The target is a bacterial mycothiol-dependent maleylpyruvate isomerase metal-binding domain-containing protein.

Target sequence: MDSDAIWHHIDTERAALADILETLPDDAWRVPSLCDAWTVRDVAAHLCFAQAGIRDILRPALRSGLRYNATIRTSAIDSPLTHPEIIATLRGFAGSRRTAVGVTEREALLDTLIHTQDICVPLDIDHRAPTDAAVAALERVIWWSRRMPLGPRLRHLHLVATDADWEWGSGRRVEGTVQWLLLAAAGRSVAHQHLRGDVRALA

Starting minibinder sequence: SEFDRELENGLKRVDSIENLYDAKWMLGLLSEYIKENGTAHKLVVELHARTLKRIKEIKKEMIANGLEVDDDDQ

Folding the sequences together gives this model.
Amino acid sequence: MDSDAIWHHIDTERAALADILETLPDDAWRVPSLCDAWTVRDVAAHLCFAQAGIRDILRPALRSGLRYNATIRTSAIDSPLTHPEIIATLRGFAGSRRTAVGVTEREALLDTLIHTQDICVPLDIDHRAPTDAAVAALERVIWWSRRMPLGPRLRHLHLVATDADWEWGSGRRVEGTVQWLLLAAAGRSVAHQHLRGDVRALA
Amino acid sequence: SEFDRELENGLKRVDSIENLYDAKWMLGLLSEYIKENGTAHKLVVELHARTLKRIKEIKKEMIANGLEVDDDDQ
């Protein structure tokens, strides 16, 4: 997938998420997300850091022990943005191809798609990204799984999409929509009940 | 200054960075600071150099443990 297609999907998904967030009553923002320790509000605030500059990140990184995940987690929780400000920030990214320092467009794609579901699934909102975008995000998650000892181990699995002409790997078969395969590969265990085959191999 | 103290704390912790992603991310932040502000801040320049050294150490550890090292050229 080329850069133009990636950024089109990011823009489309951000706009769709902003539209969804605009419909939420205030108590929905306090619902726990699929991300441990983050509410729906915290996930949405995290997505507002997608284009954060050096002034917003360096000092928090120094305070958080030079670790990306710790910095991002505390920055989202501590964000002073109101619900309308979060929505406006997400809409304001439209047409911009900026990423945070150290983040590529492929991380921006997977981050946007996965975190939209981290919001929608707990709220029972049936939101679906285009299957080609979900495939690209899933391939990037698989790429990371070979380089980081994080998330479920995928190397002995045969992942088979039911809604696209896509499969990956060999071994224990797991099948479902690309979007549920993406969430499972990203460590969201709620996805397991939406998959078929040797689902326990994802543990 | 408070920023100086934060940078000194970073110098004490840079050798504790355990994965390549965190190290490269930290290098990117420091490189962007230097691009915007120059090299006058000695603690920033020192942390940048120590982060580069840490990246090399992590890559050696990954290879020794059979992990794939990305084909980055930086």

All structures and effects on binding are computed predictions, not measurements.

## Trial 1

N19F+Y21F replaces binder Asn19, which touches target Met148, and binder Tyr21, which rests on target Tyr68, Trp144 and Met148. Predicted binding is enhanced, and this mutant becomes the current lead. Both phenylalanines keep these contacts, with Phe19 adding target Pro149 and Leu150, and Phe21 adding target Val103. Fuller coverage of this nonpolar patch probably helps, though neither substitution is tested alone.

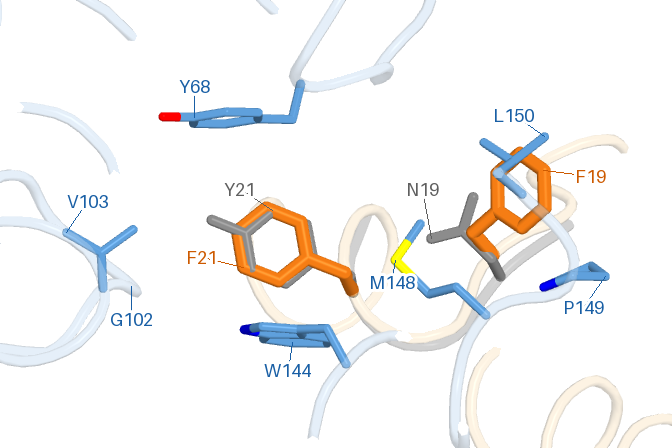
N19F+Y21F beside target Tyr68, Trp144 and Met148 to Leu150, with old side chains gray, new ones orange and target residues blue. Dashes in these pictures mark polar contacts in a single prediction; the text goes by what most predictions agree on, which may be fewer bonds.

## Trial 2

F3W+M26N+E36L alters binder Phe3 (against target Leu58, Arg59 and Leu62), Met26 (against target Leu66) and Glu36 (against target Ile54, salt-bridged to Arg55). The variant is predicted to bind much less strongly than the current lead. Trp3 keeps its partners and Asn26 hydrogen-bonds to the target's Leu66 backbone, but Leu36 only grazes Ile54. The lost salt bridge and a polar group beside leucine may both contribute.

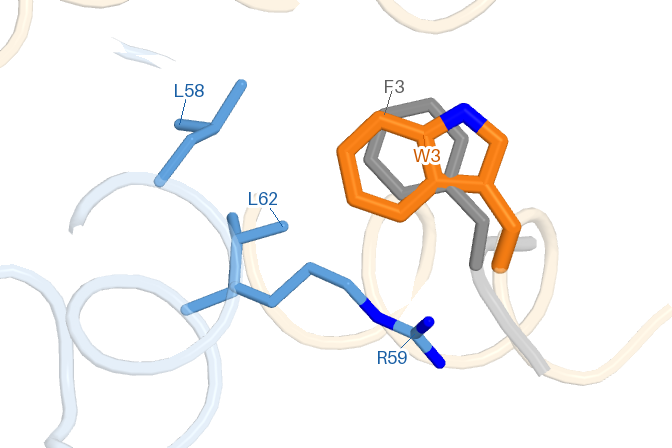
F3W beside target Leu58, Arg59 and Leu62.

## Trial 3

F19W+W25Y changes binder Phe19, on target Met148 to Leu150, and binder Trp25, which lies among target Ile57, Ala61, Arg67, Tyr68 and Thr71 and hydrogen-bonds to the Val101 backbone. Carrying both, the binder is expected to be far weaker. Trp19 reaches only target Pro149, and Tyr25 only target Ile57, Tyr68 and Val101, without the hydrogen bond. Ring shape apparently matters beyond aromatic character.

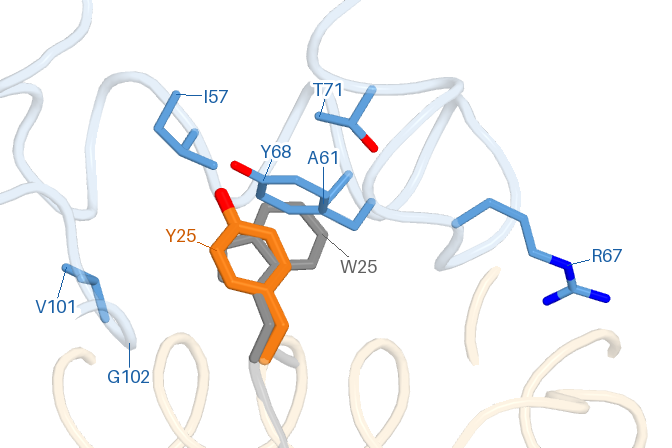
W25Y among target Ile57, Ala61, Arg67, Tyr68, Thr71 and Val101.

## Trial 4

E36N+E68F+D73H removes three binder acids: Glu36, paired with target Arg55; Glu68, held against target Arg146 and Arg147; and Asp73, touching target Thr104. The predicted binding outlook is strongly negative. The variant cannot be placed reliably, possibly because it loses charge pairing with two basic patches.

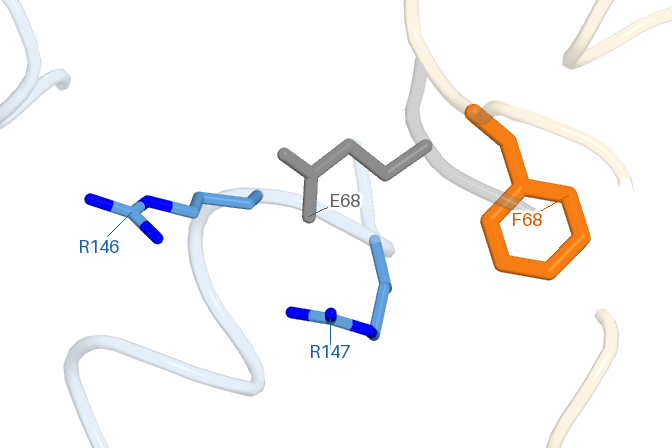
E68F overlaid on the current lead's pose, beside target Arg146 and Arg147.

## Trial 5

L7V+S16A+I17V+F21N affects binder Leu7 (on target Leu62), Ser16 (whose backbone hydrogen-bonds to target Arg67), Ile17 (on target Leu66) and Phe21 (on target Tyr68, Val103, Trp144 and Met148). Modelled binding is greatly diminished. Val17 keeps its contact, but Val7 retains little, Ala16 loses the hydrogen bond, and Asn21 gives up target Tyr68 and Val103. Reduced nonpolar packing is a plausible cause.

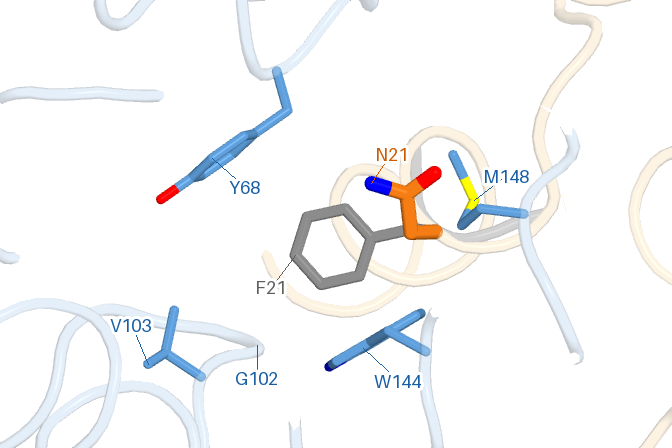
F21N beside target Tyr68, Val103, Trp144 and Met148.

## Trial 6

I58L changes a residue in the binder's third helix that has no stable target contact. The variant is predicted to bind more strongly and becomes the current lead. The new leucine also stays off the target, while binder Leu29 gains target Ile54 and binder Glu32 loses target Val101. These shifts do not clearly explain the gain.

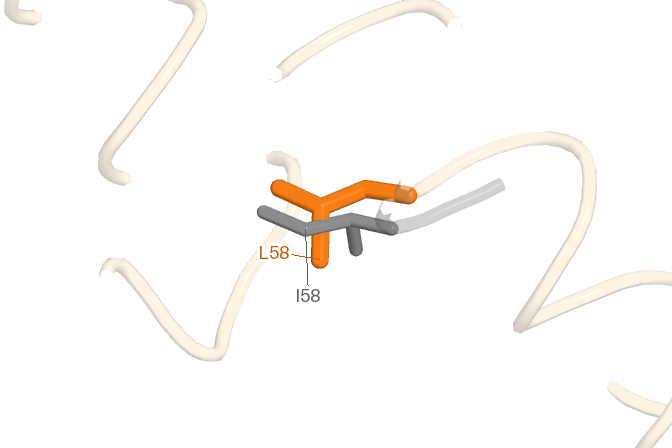
I58L, with no target residue near enough to draw.

## Trial 7

L20Q+G28A+H48R replaces binder Leu20 and His48, both off the interface, and Gly28, which brushes target Val101. With these substitutions, the binder is expected to be stronger, and all are carried forward. Ala28 lightly touches target Val101 and Gly102, and binder Leu67 gains target Arg147. Alanine may steady the second helix better than glycine, but its contribution is not isolated.

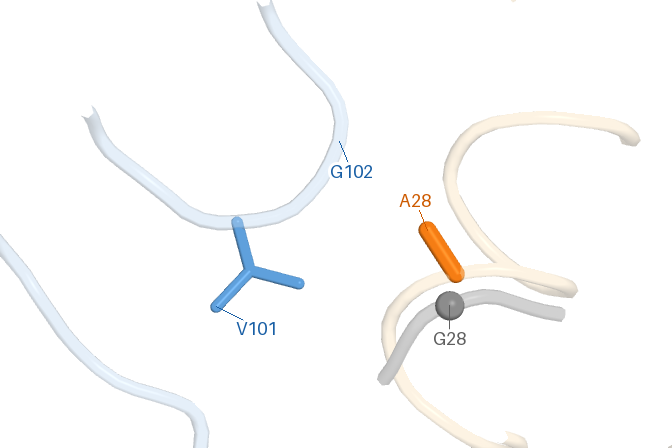
G28A beside target Val101 and Gly102.

## Trial 8

E8A+S16E changes two first-helix residues, neither in steady contact with the target in the current lead. The computed binding outlook is neutral, and the pair is not kept. The backbone of binder Glu16 hydrogen-bonds to target Arg67, but binder Arg13 also approaches that arginine, and repulsion may offset any gain.

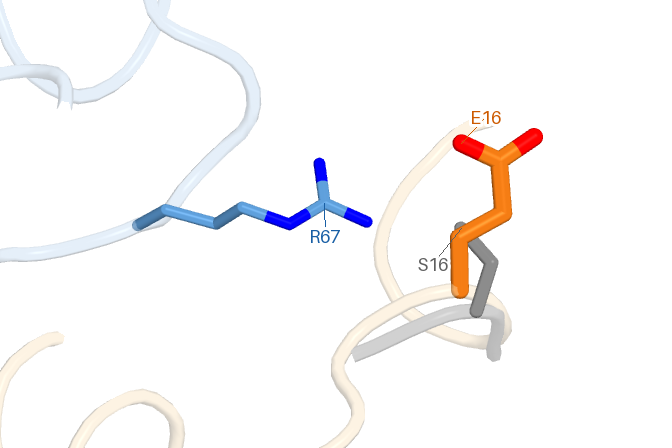
S16E beside target Arg67.

## Trial 9

E8A+L27Y+H41N+I55V alters four binder residues without lasting target contacts. Predicted binding is enhanced, making this mutant the current lead. The new residues also stay off the target. Binder Phe21 regains target Val103, binder Met26 gains target Ala61, and binder Glu6 loses packing against target Arg59. The benefit seems indirect and cannot be assigned to one substitution.

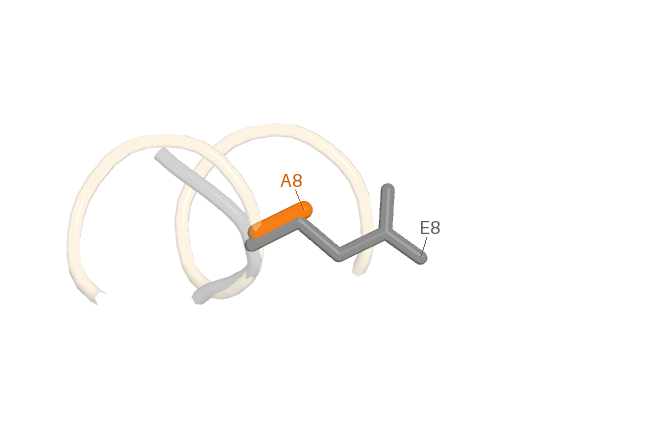
E8A, with no target residue near enough to draw.

## Trial 10

F19N+F21M+A28G+L58V changes binder Phe19 (on target Met148 to Leu150), Phe21 (on target Tyr68, Val103 and Trp144), Ala28 (grazing target Val101 and Gly102) and the binder's noncontacting Leu58. The variant is modelled as binding far less strongly. Asn19 only skims target Met148 and Pro149, Met21 trades target Val103 for Met148, and binder Trp25 loses its hydrogen bond. Lost aromatic packing and a more flexible helix could both matter.

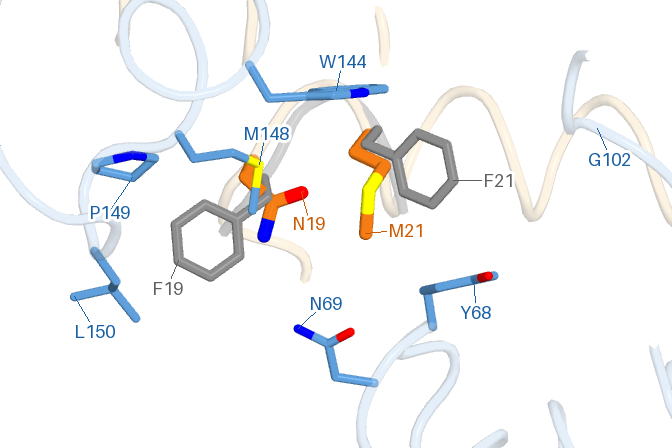
F19N+F21M beside target Tyr68, Trp144 and Met148 to Leu150.

## Trial 11

L47D replaces a third-helix leucine in marginal contact with target Leu62. Carrying it, the binder is predicted to be much weaker. No reliable binding arrangement emerges. Since the leucine hardly meets the target, the charge may instead disrupt the binder's own nonpolar packing.

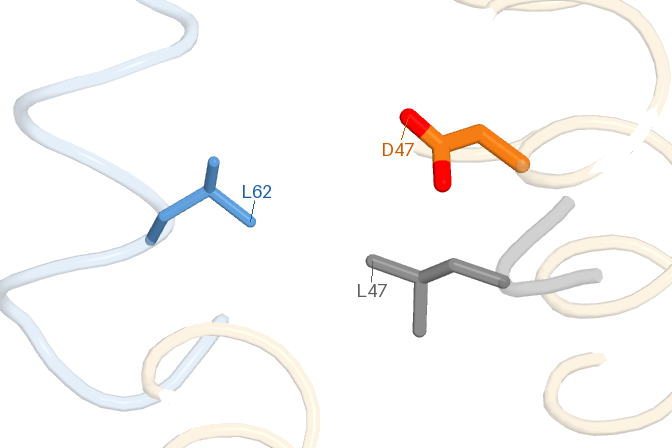
L47D overlaid on the current lead's pose, beside target Leu62.

## Trial 12

F21I+E32I+E68D alters binder Phe21 (on target Tyr68, Val103 and Trp144), Glu32 (on target Ile54 and Val101) and Glu68 (salt-bridged to target Arg146 and Arg147). The modelled binding outlook is strongly negative. Ile32 and Asp68 preserve their contacts, whereas Ile21 touches only target Trp144 and Met148. The missing ring is a likely, though unisolated, cause.

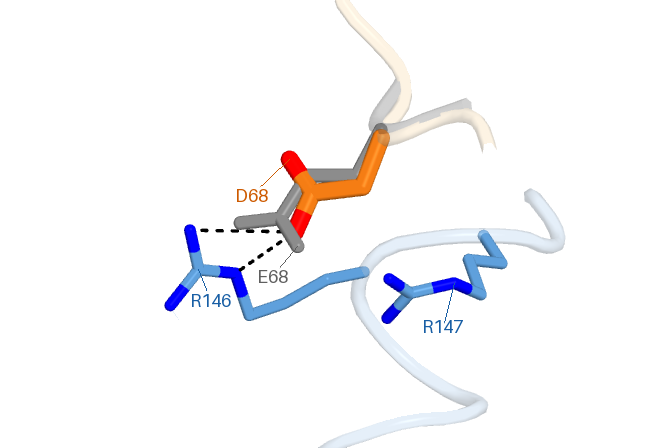
E68D beside target Arg146 and Arg147.

## Trial 13

E6D+G10S+A28G changes binder Glu6 (salt-bridged to target Arg59 and Arg63), Gly10 (brushing target Leu66) and Ala28 (brushing target Val101 and Gly102). Computed binding is sharply diminished. Asp6 keeps both bridges and Ser10 hydrogen-bonds to the target's Leu62 backbone, so local contacts explain little. Binder Phe21, Met26 and Tyr33 each lose some packing, suggesting a wider shift in fit.

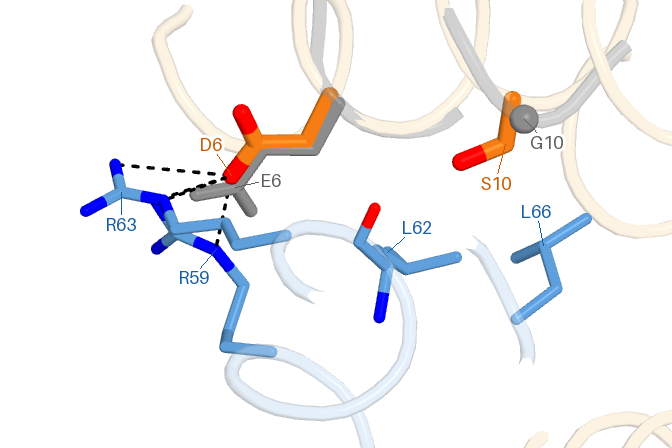
E6D+G10S beside target Arg59, Leu62, Arg63 and Leu66.

## Trial 14

E6N alone replaces binder Glu6, which pairs with target Arg59 and Arg63 and lies against Leu62. The variant is expected to bind much less strongly. Asn6 keeps only the contact with target Leu62. A neutral amide cannot form salt bridges, which probably accounts for the loss.

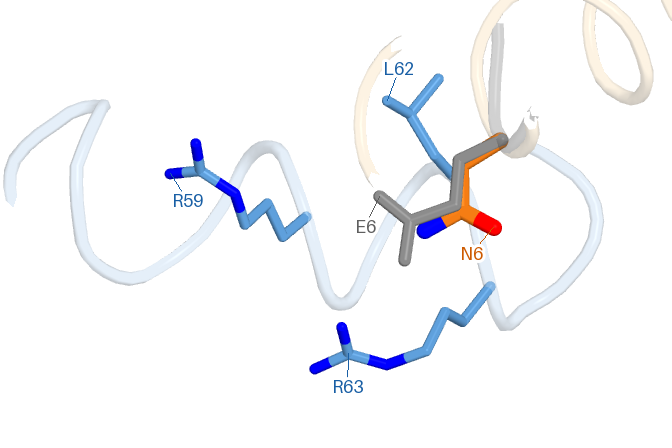
E6N beside target Arg59, Leu62 and Arg63.

## Trial 15

F19N+D22L+E68L replaces binder Phe19 (on target Met148 to Leu150), Asp22 (on target Arg67, hydrogen-bonded to the Tyr68 backbone) and Glu68 (paired with target Arg146 and Arg147). With these changes, the binder is predicted to be far weaker. Its placement is uncertain, plausibly because nonpolar packing and polar anchors are removed together.

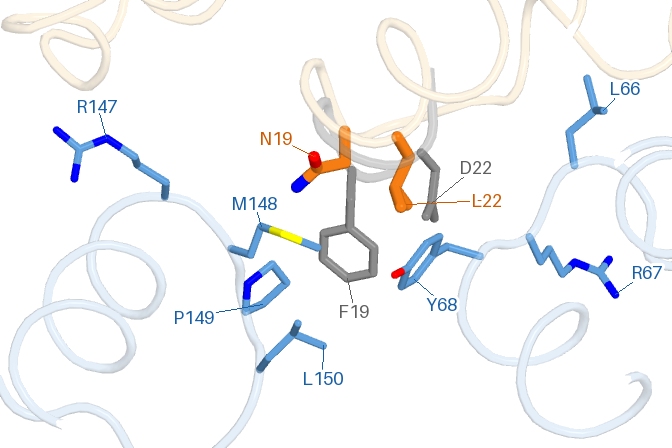
F19N+D22L beside target Arg67, Tyr68 and Met148 to Leu150.

## Trial 16

F21I+W25Y changes binder Phe21 and Trp25, which both touch target Tyr68 within a surface spanning Ile57 and Trp144. The predicted binding outlook is strongly negative. Ile21 loses target Tyr68 and Val103, while Tyr25 keeps only target Ile57 and Tyr68 and lacks the hydrogen bond to Val101. The smaller side chains probably underfill this surface.

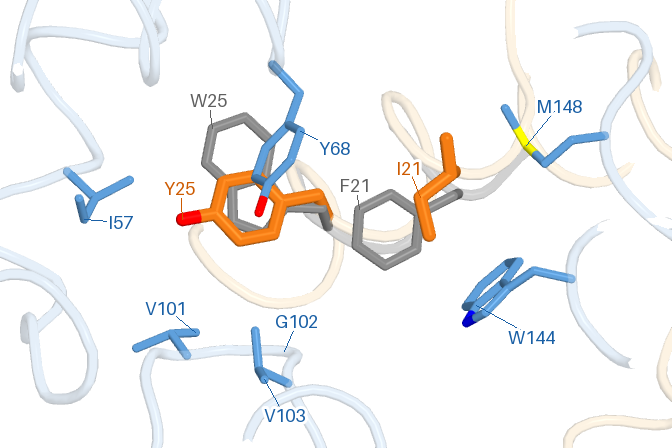
F21I+W25Y beside target Ile57, Tyr68, Val101, Val103 and Trp144.

## Trial 17

E6W+R13Y+L30V+E68Y alters binder Glu6 (paired with target Arg59 and Arg63), Arg13 (grazing target Gly65 and Leu66), Leu30 (on target Leu58) and Glu68 (paired with target Arg146 and Arg147). Modelled binding is greatly diminished. No dependable complex results, perhaps because aromatic rings cannot replace the salt bridges at either arginine pair.

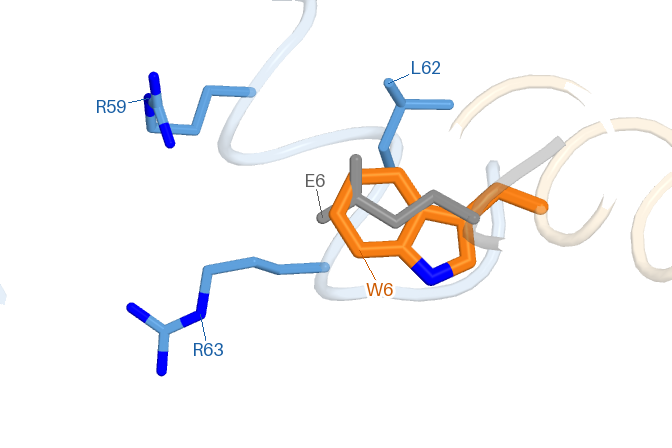
E6W beside target Arg59, Leu62 and Arg63.

## Final design and target preferences

The best design comes from trial 9 and carries E8A+N19F+L20Q+Y21F+L27Y+G28A+H41N+H48R+I55V+I58L. It is predicted to bind far better than the starting design, with a confidently modelled interface.

Final sequence: SEFDRELANGLKRVDSIEFQFDAKWMYALLSEYIKENGTANKLVVELRARTLKRVKELKKEMIANGLEVDDDDQ

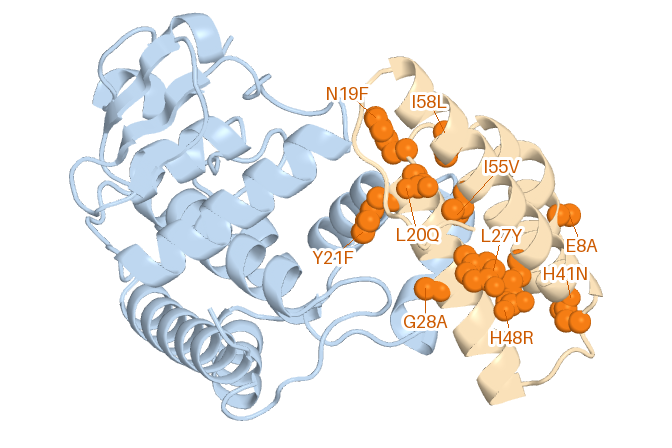
The final complex, with the target pale blue, the binder pale orange and side chains that differ from the start as orange spheres.

The predictions favor an aromatic center on the binder: Phe19 against target Met148 to Leu150, Phe21 against target Tyr68, Val103 and Trp144, and Trp25 against target Ile57 and Tyr68, with a hydrogen bond to the Val101 backbone. Binder Phe3, Leu7, Ile17, Met26, Leu29, Leu30 and Tyr33 extend the nonpolar cover over target Ile54, Leu58, Leu62 and Leu66.

They also favor binder acids facing the target's arginines: Glu6 for Arg59 and Arg63, Glu36 for Arg55, Asp22 beside Arg67, Glu68 for Arg146 and Arg147, and Asp70 for Arg147. Among these interface positions, only Glu6 is tested alone.

The predictions disfavor neutralizing the acids at binder positions 6, 22, 36 and 68, resizing the central rings, or placing an acid at binder Leu47. Positions off the interface remain worth varying, since substitutions there can also improve predicted binding.